Editing a minibinder against an HTH merR-type domain-containing protein

The target is an HTH merR-type domain-containing protein from Eubacteriales.

Target sequence: MNREEIILRYQLSEDLLDAYLALGFQENNREDLELWMTLKQIGFDQNEMKTYMLLSKQAERTQGCRLKMLQKQRVKLLDEIHRGQACLDKVDYLKHMLQKERQLG

Starting binder sequence: SDLEEKKKALIKYIKENAHLLSKEEFDSYISQTLGAKTNKELKATYYDVFGDVTIKFIASKLEAIGIDKEKAEEEALFIFAVLIVIINN

All structures and binding changes described here are computational predictions rather than experimental observations.

The first candidate changes D to N at position 52 of the binder, and the calculation is indifferent to it. D52, in helix 3, forms a salt bridge with the target's K68, whereas neutral N52 only grazes that lysine. The charge pair seems to contribute little, and the starting design remains the baseline.

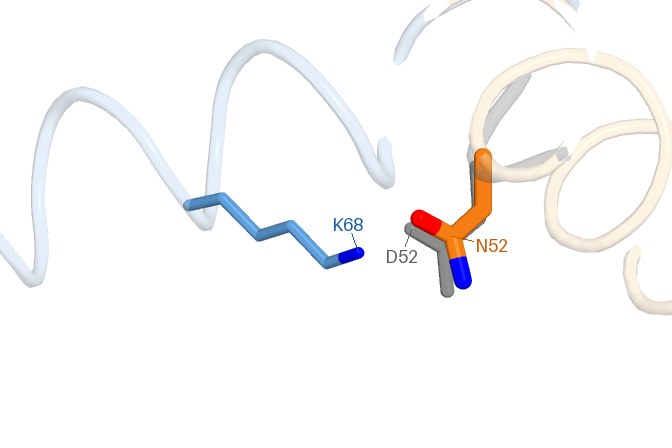
D to N at position 52 beside the target's K68, with the old side chain gray, the new one orange and the target's residues blue. The close-ups each come from a single predicted structure, whose polar contacts are dashed; the text follows the consensus of the predictions, so the two can differ.

V to Y at position 85, in helix 4, leaves predicted stability about the same. The tyrosine keeps valine's contact with the target's L54 and also reaches K57. However, the binder's F78, I84 and N88 lose their packing against L54, T62 and R61 respectively, which may cancel the gain. The baseline keeps V85.

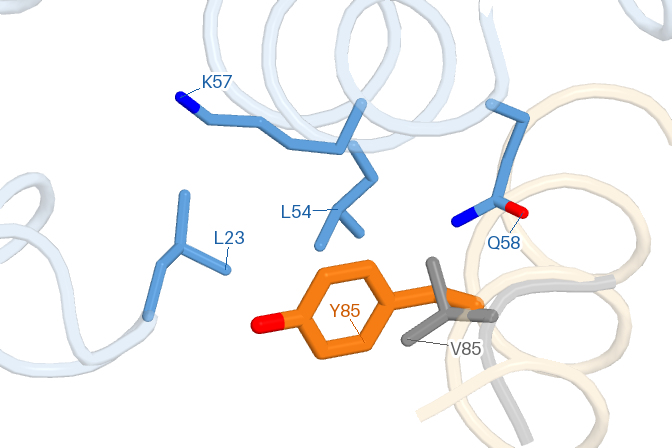
V to Y at position 85, with the target's L23, L54, K57 and Q58.

Two edits in helix 3, G to A at position 51 and I to V at position 55, are together predicted to stabilize the complex. A51 only brushes the target's C65, as glycine did, and V55 loses isoleucine's faint contact with it, so the contacts do not explain the gain. Alanine generally supports a helix better than glycine, but neither edit can be credited alone. Both enter the baseline.

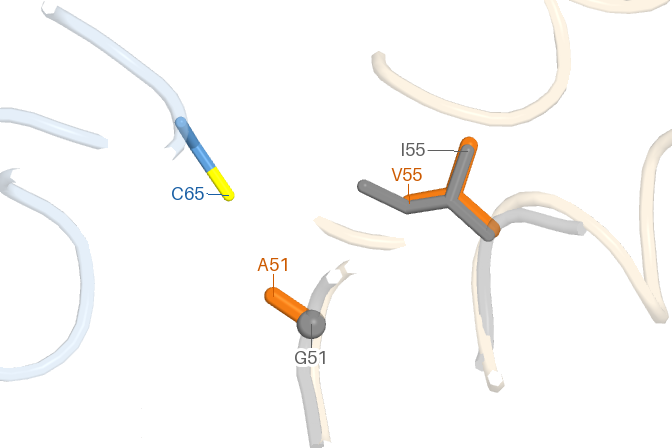
G to A at position 51 and I to V at position 55, with the target's C65.

F to R at position 80 is strongly disfavored by the calculation, and the binder can no longer be placed on the target with confidence. In the baseline, F80 in helix 4 rests against the target's L55 and C65. A charged side chain is probably too costly to bury on this nonpolar patch, so F80 stays.

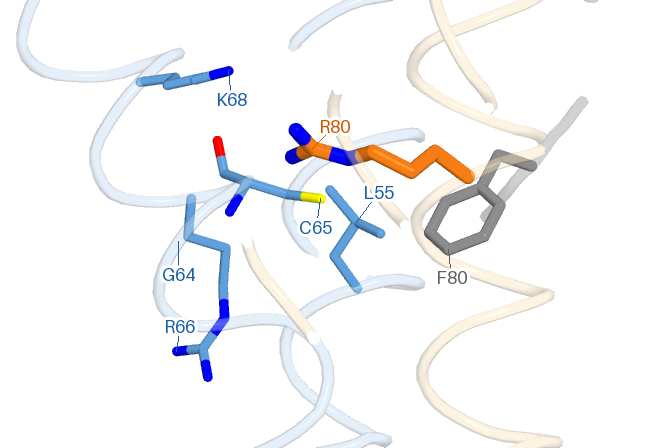
F to R at position 80, with the variant laid onto the earlier design's pose, beside the target's L55, G64, C65, R66 and K68.

Pairing Y to W at position 47 with D to N at position 52 has no clear effect on predicted stability. Y47, in helix 3, lies against the target's E60 and R61, and tryptophan keeps only the R61 contact. N52 replaces the salt bridge to the target's K68 with a hydrogen bond, while the binder's V85 picks up K57. The pair is tolerated but not carried forward.

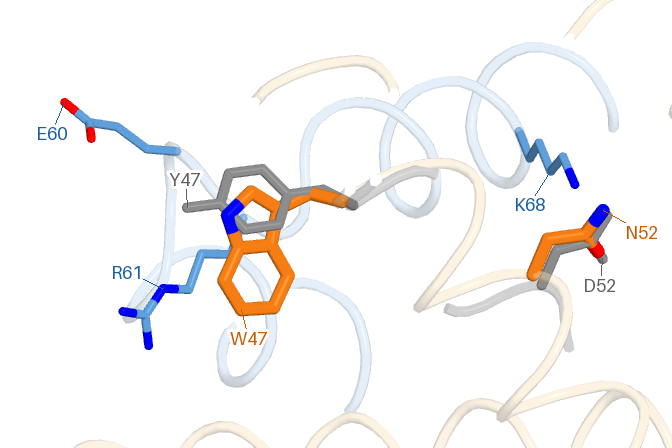
Y to W at position 47 and D to N at position 52, with the target's E60, R61 and K68.

With Y to E at position 47, the calculation again comes out about even. Glutamate gives up the target's E60 but packs against R61 and forms a salt bridge with it. Elsewhere, the binder's V85 reaches K57, its N88 loses hydrogen bonds to Q58 and R61, and its K56 comes near the like-charged K68. These changes may offset one another, and Y47 stays.

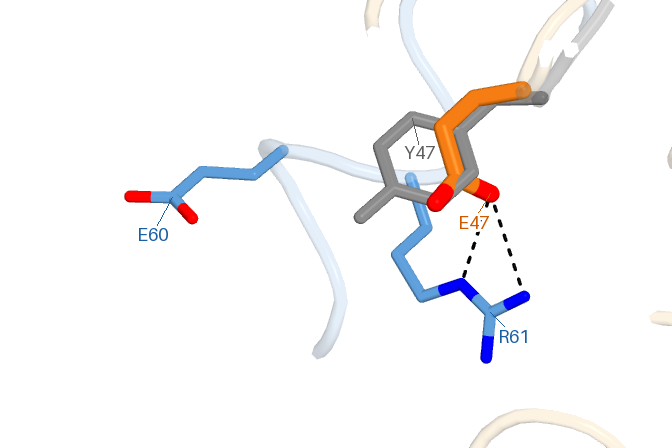
Y to E at position 47, with the target's E60 and R61.

The next candidate combines L to V at position 77 with V to T at position 82, and is predicted to destabilize the complex severely. L77, in helix 4, contacts the target's T51, C65 and M69, while the shorter valine reaches only T51. Position 82 hardly meets the target's L54 with either side chain. The binder's F78 and I84 also lose contact with L54 and R61 respectively. Lost nonpolar packing is a likely cause, though this candidate cannot separate the two edits. Neither is kept.

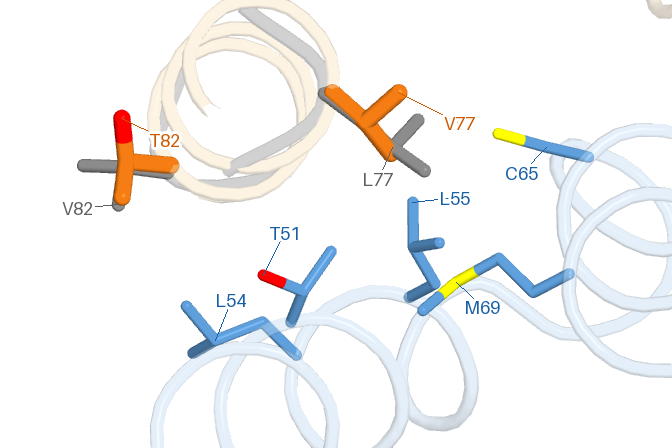
L to V at position 77 and V to T at position 82, with the target's T51, L54, L55, C65 and M69.

D to N at position 52, now with E to N at position 70, is neither favored nor disfavored. The salt bridge to the target's K68 fades to a light touch, and position 70 in helix 4 loses its marginal contact with the target's K72. Among other shifts, the binder's D48 gains a hydrogen bond to the backbone of G64, while its N88 loses one to Q58. Neither acidic residue appears essential, and the baseline stands.

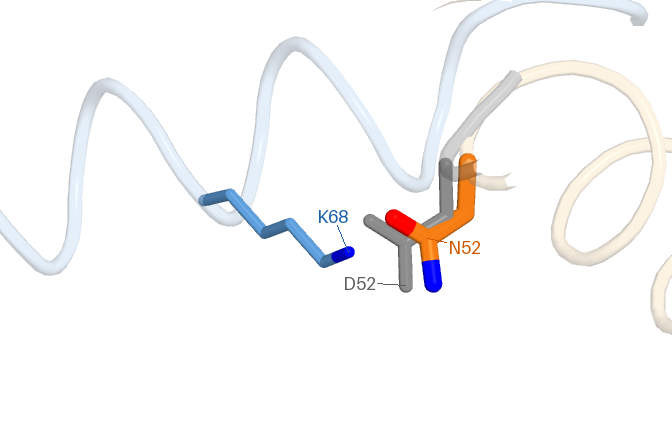
D to N at position 52, with the target's K68.

On its own, L to V at position 77 is predicted to destabilize the complex. Valine again holds the target's T51 but loses C65 and M69, suggesting that this spot needs leucine's reach as well as its hydrophobicity. The penalty is smaller than when threonine is also present at position 82, so that edit probably adds a cost of its own. L77 is retained.

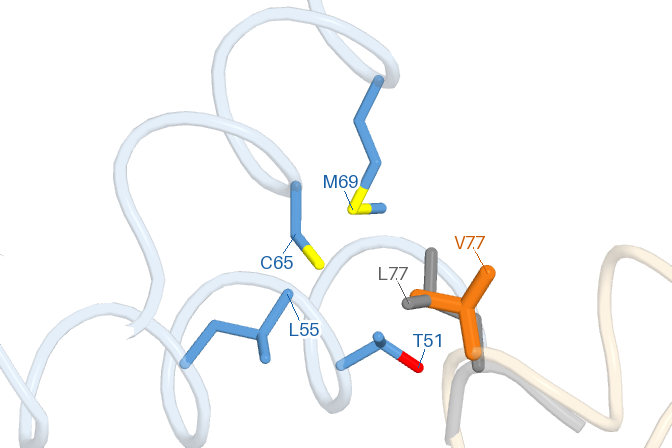
L to V at position 77, with the target's T51, L55, C65 and M69.

Changing E to S at position 74 makes little difference to the prediction. E74, in helix 4, sits near the target's negatively charged D45 but also hydrogen-bonds to its N47. Serine removes both the like-charge pairing and the bond, plausibly an even trade. E74 remains.

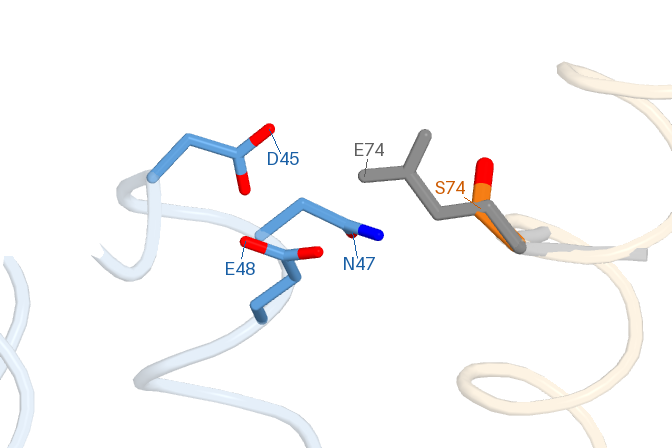
E to S at position 74, with the target's D45, N47 and E48.

The edit Y to F at position 47 is disfavored by the calculation. Without the hydroxyl, the ring contacts the target's R61 and T62 instead of E60 and R61. The binder's F78 gains K50, but its F80 comes away from L55 and C65, and its I84 from R61. The cost may lie in this disturbed helix 4 packing, since tryptophan and glutamate also lose E60 without a clear penalty. The edit is dropped.

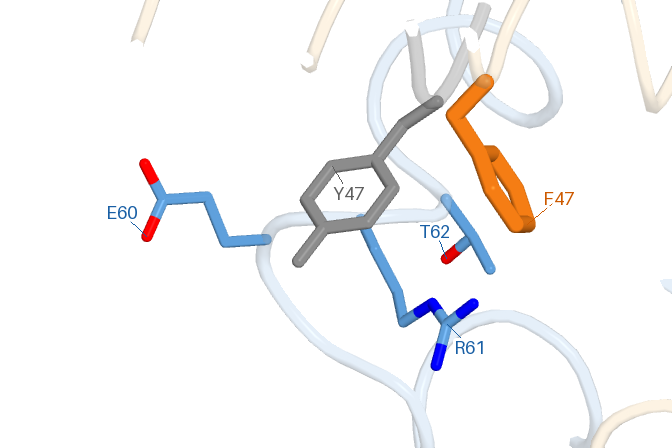
Y to F at position 47, with the target's E60, R61 and T62.

Y to K at position 47 is predicted to make the complex less stable. Lysine packs against the target's E60, forms a salt bridge with it and hydrogen-bonds to its backbone, but no longer contacts R61. The binder's V85 gains K57, and its N88 loses the hydrogen bond to Q58. The new polar contacts apparently do not make up for leaving R61, and Y47 stays.

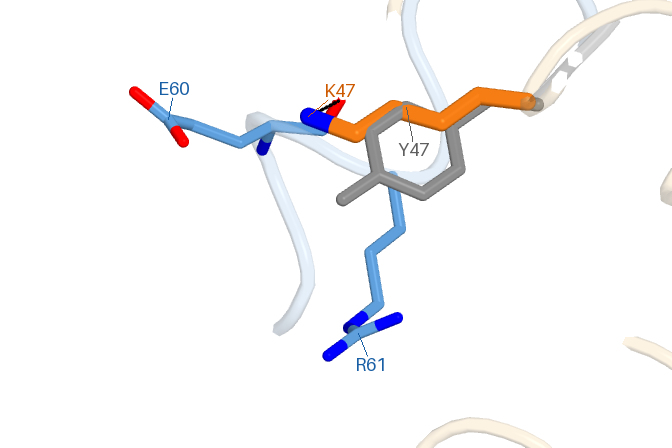
Y to K at position 47, with the target's E60 and R61.

E to L at position 75 is favored by the calculation. This helix 4 glutamate only skims the target's N47, and leucine makes no lasting contact with the target. The binder's V85 gains K57 and its N88 loses the bond to Q58, but the same shifts accompany neutral and disfavored candidates, so they do not explain the result. The benefit may arise within the binder itself. L75 joins the baseline.

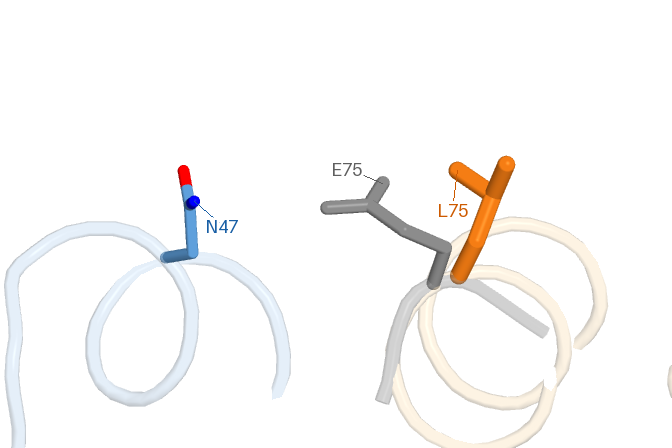
E to L at position 75, with the target's N47.

For F to Y at position 80, predicted stability is essentially unchanged. Tyrosine covers the target's L55 and C65 just as phenylalanine does. Elsewhere, the binder's K43 gains a salt bridge to E60 and its I84 loses T62. Taken with the arginine result, this suggests that the patch suits an uncharged ring and can accommodate a hydroxyl. The baseline keeps F80.

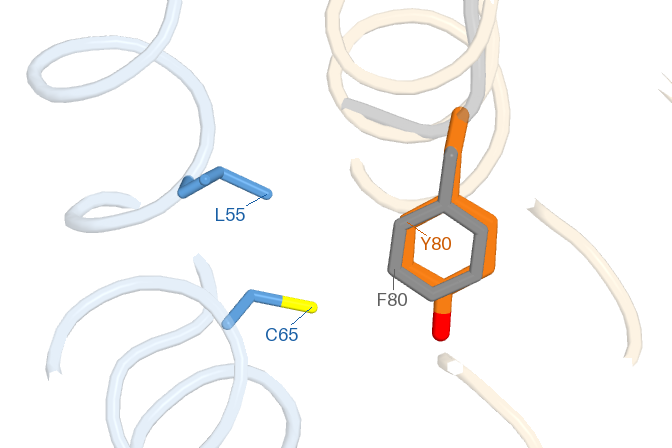
F to Y at position 80, with the target's L55 and C65.

N to Y at position 88, at the end of helix 4, is predicted to stabilize the complex. Asparagine packs against the target's Q58 and R61 and hydrogen-bonds to R61. Tyrosine keeps both packing partners and trades that bond for a backbone hydrogen bond with Q58. Its ring probably offers a broader surface to these long polar side chains. Y88 is carried into the baseline.

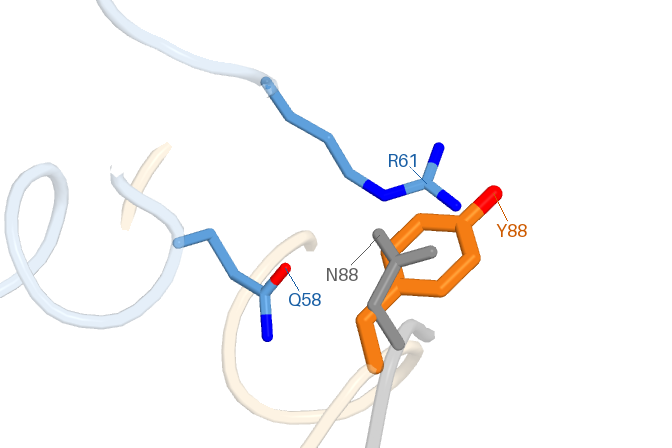
N to Y at position 88, with the target's Q58 and R61.

Combining D to K at position 48 with Y to L at position 88 is heavily disfavored, and the binder adopts a different pose. D48, in helix 3, hydrogen-bonds to the backbone of the target's G64, whereas K48 finds no steady partner. L88 leaves the target's Q58 and R61 and only grazes its L23. Either edit, or both, could be responsible for the move, and neither is kept.

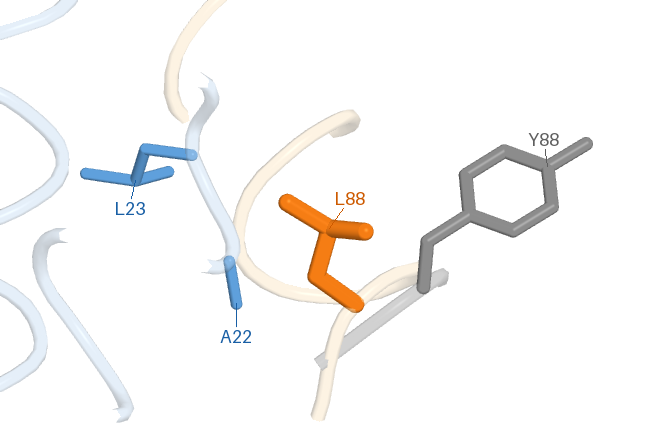
Y to L at position 88, with the old binder laid onto the new pose, beside the target's A22 and L23.

A to P at position 51 together with F to K at position 78 is predicted to destabilize the complex greatly. Proline packs more closely on the target's C65 but, lacking a backbone NH, may distort helix 3. Lysine abandons phenylalanine's packing on the target's T51 and L54 for a hydrogen bond to N47. The binder's D48 also loses G64, and its I84 loses R61 and T62. Both edits are plausible causes, and the baseline is unchanged.

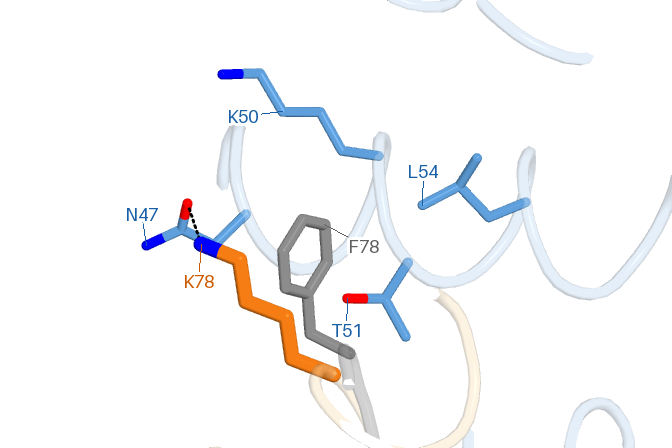
F to K at position 78, with the target's N47, K50, T51 and L54.

The calculation disfavors Y to D at position 47. Like glutamate, aspartate loses the target's E60 while packing against R61 and forming a salt bridge with it. Here, though, the binder's D48 loses its bond to the G64 backbone, and its K43 approaches the like-charged R61. The shorter side chain may force a poorer arrangement, although glutamate was judged against an earlier baseline. Y47 is retained.

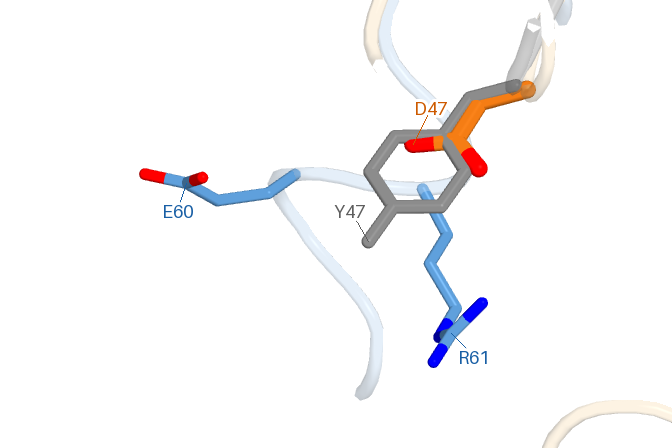
Y to D at position 47, with the target's E60 and R61.

The best design overall carries G to A at position 51, I to V at position 55, E to L at position 75 and N to Y at position 88. It is strongly favored over the starting design, and its interface is predicted with confidence.

Final binder sequence: SDLEEKKKALIKYIKENAHLLSKEEFDSYISQTLGAKTNKELKATYYDVFADVTVKFIASKLEAIGIDKEKAEELALFIFAVLIVIIYN

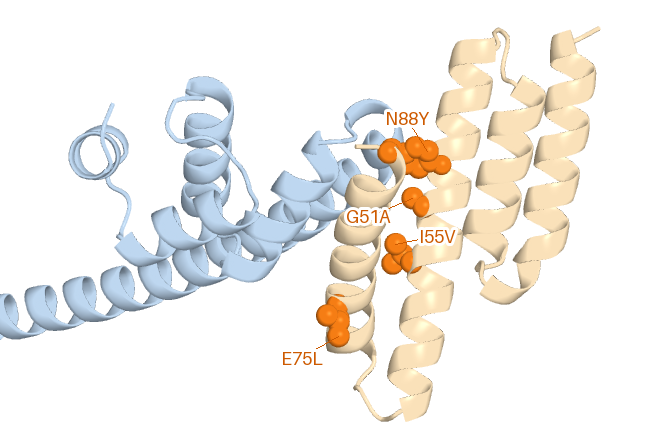
The whole final complex, with the target pale blue, the binder pale orange and the side chains that differ from the start as orange spheres.

For this target, the predictions favor a nonpolar face on the binder's helix 4. Position 77 calls for leucine's reach across the target's T51, L55, C65 and M69, and position 80 for an uncharged aromatic ring against L55 and C65. The binder's F78, A81, I84 and V85 extend that face over the target's T51, L54, L55, K57, Q58, R61 and T62. At position 88, tyrosine is favored over asparagine against the target's Q58 and R61.

On helix 3, nothing tried improves on the binder's Y47 against E60 and R61. Tryptophan and glutamate are tolerated there, while phenylalanine, lysine and aspartate are disfavored. The binder's D48 is worth keeping for its bond to the G64 backbone, though it is never edited alone, whereas the charges at positions 52 and 74 seem optional. The favored A51 and V55 pair and L75 show that residues with little target contact can matter too.

The predictions argue against shortening position 77, putting arginine on the nonpolar patch, or giving up packing simply to gain a salt bridge. Threonine at position 82, proline at 51, lysine at 48 or 78 and leucine at 88 also warrant caution, although each appears only in a strongly disfavored pair.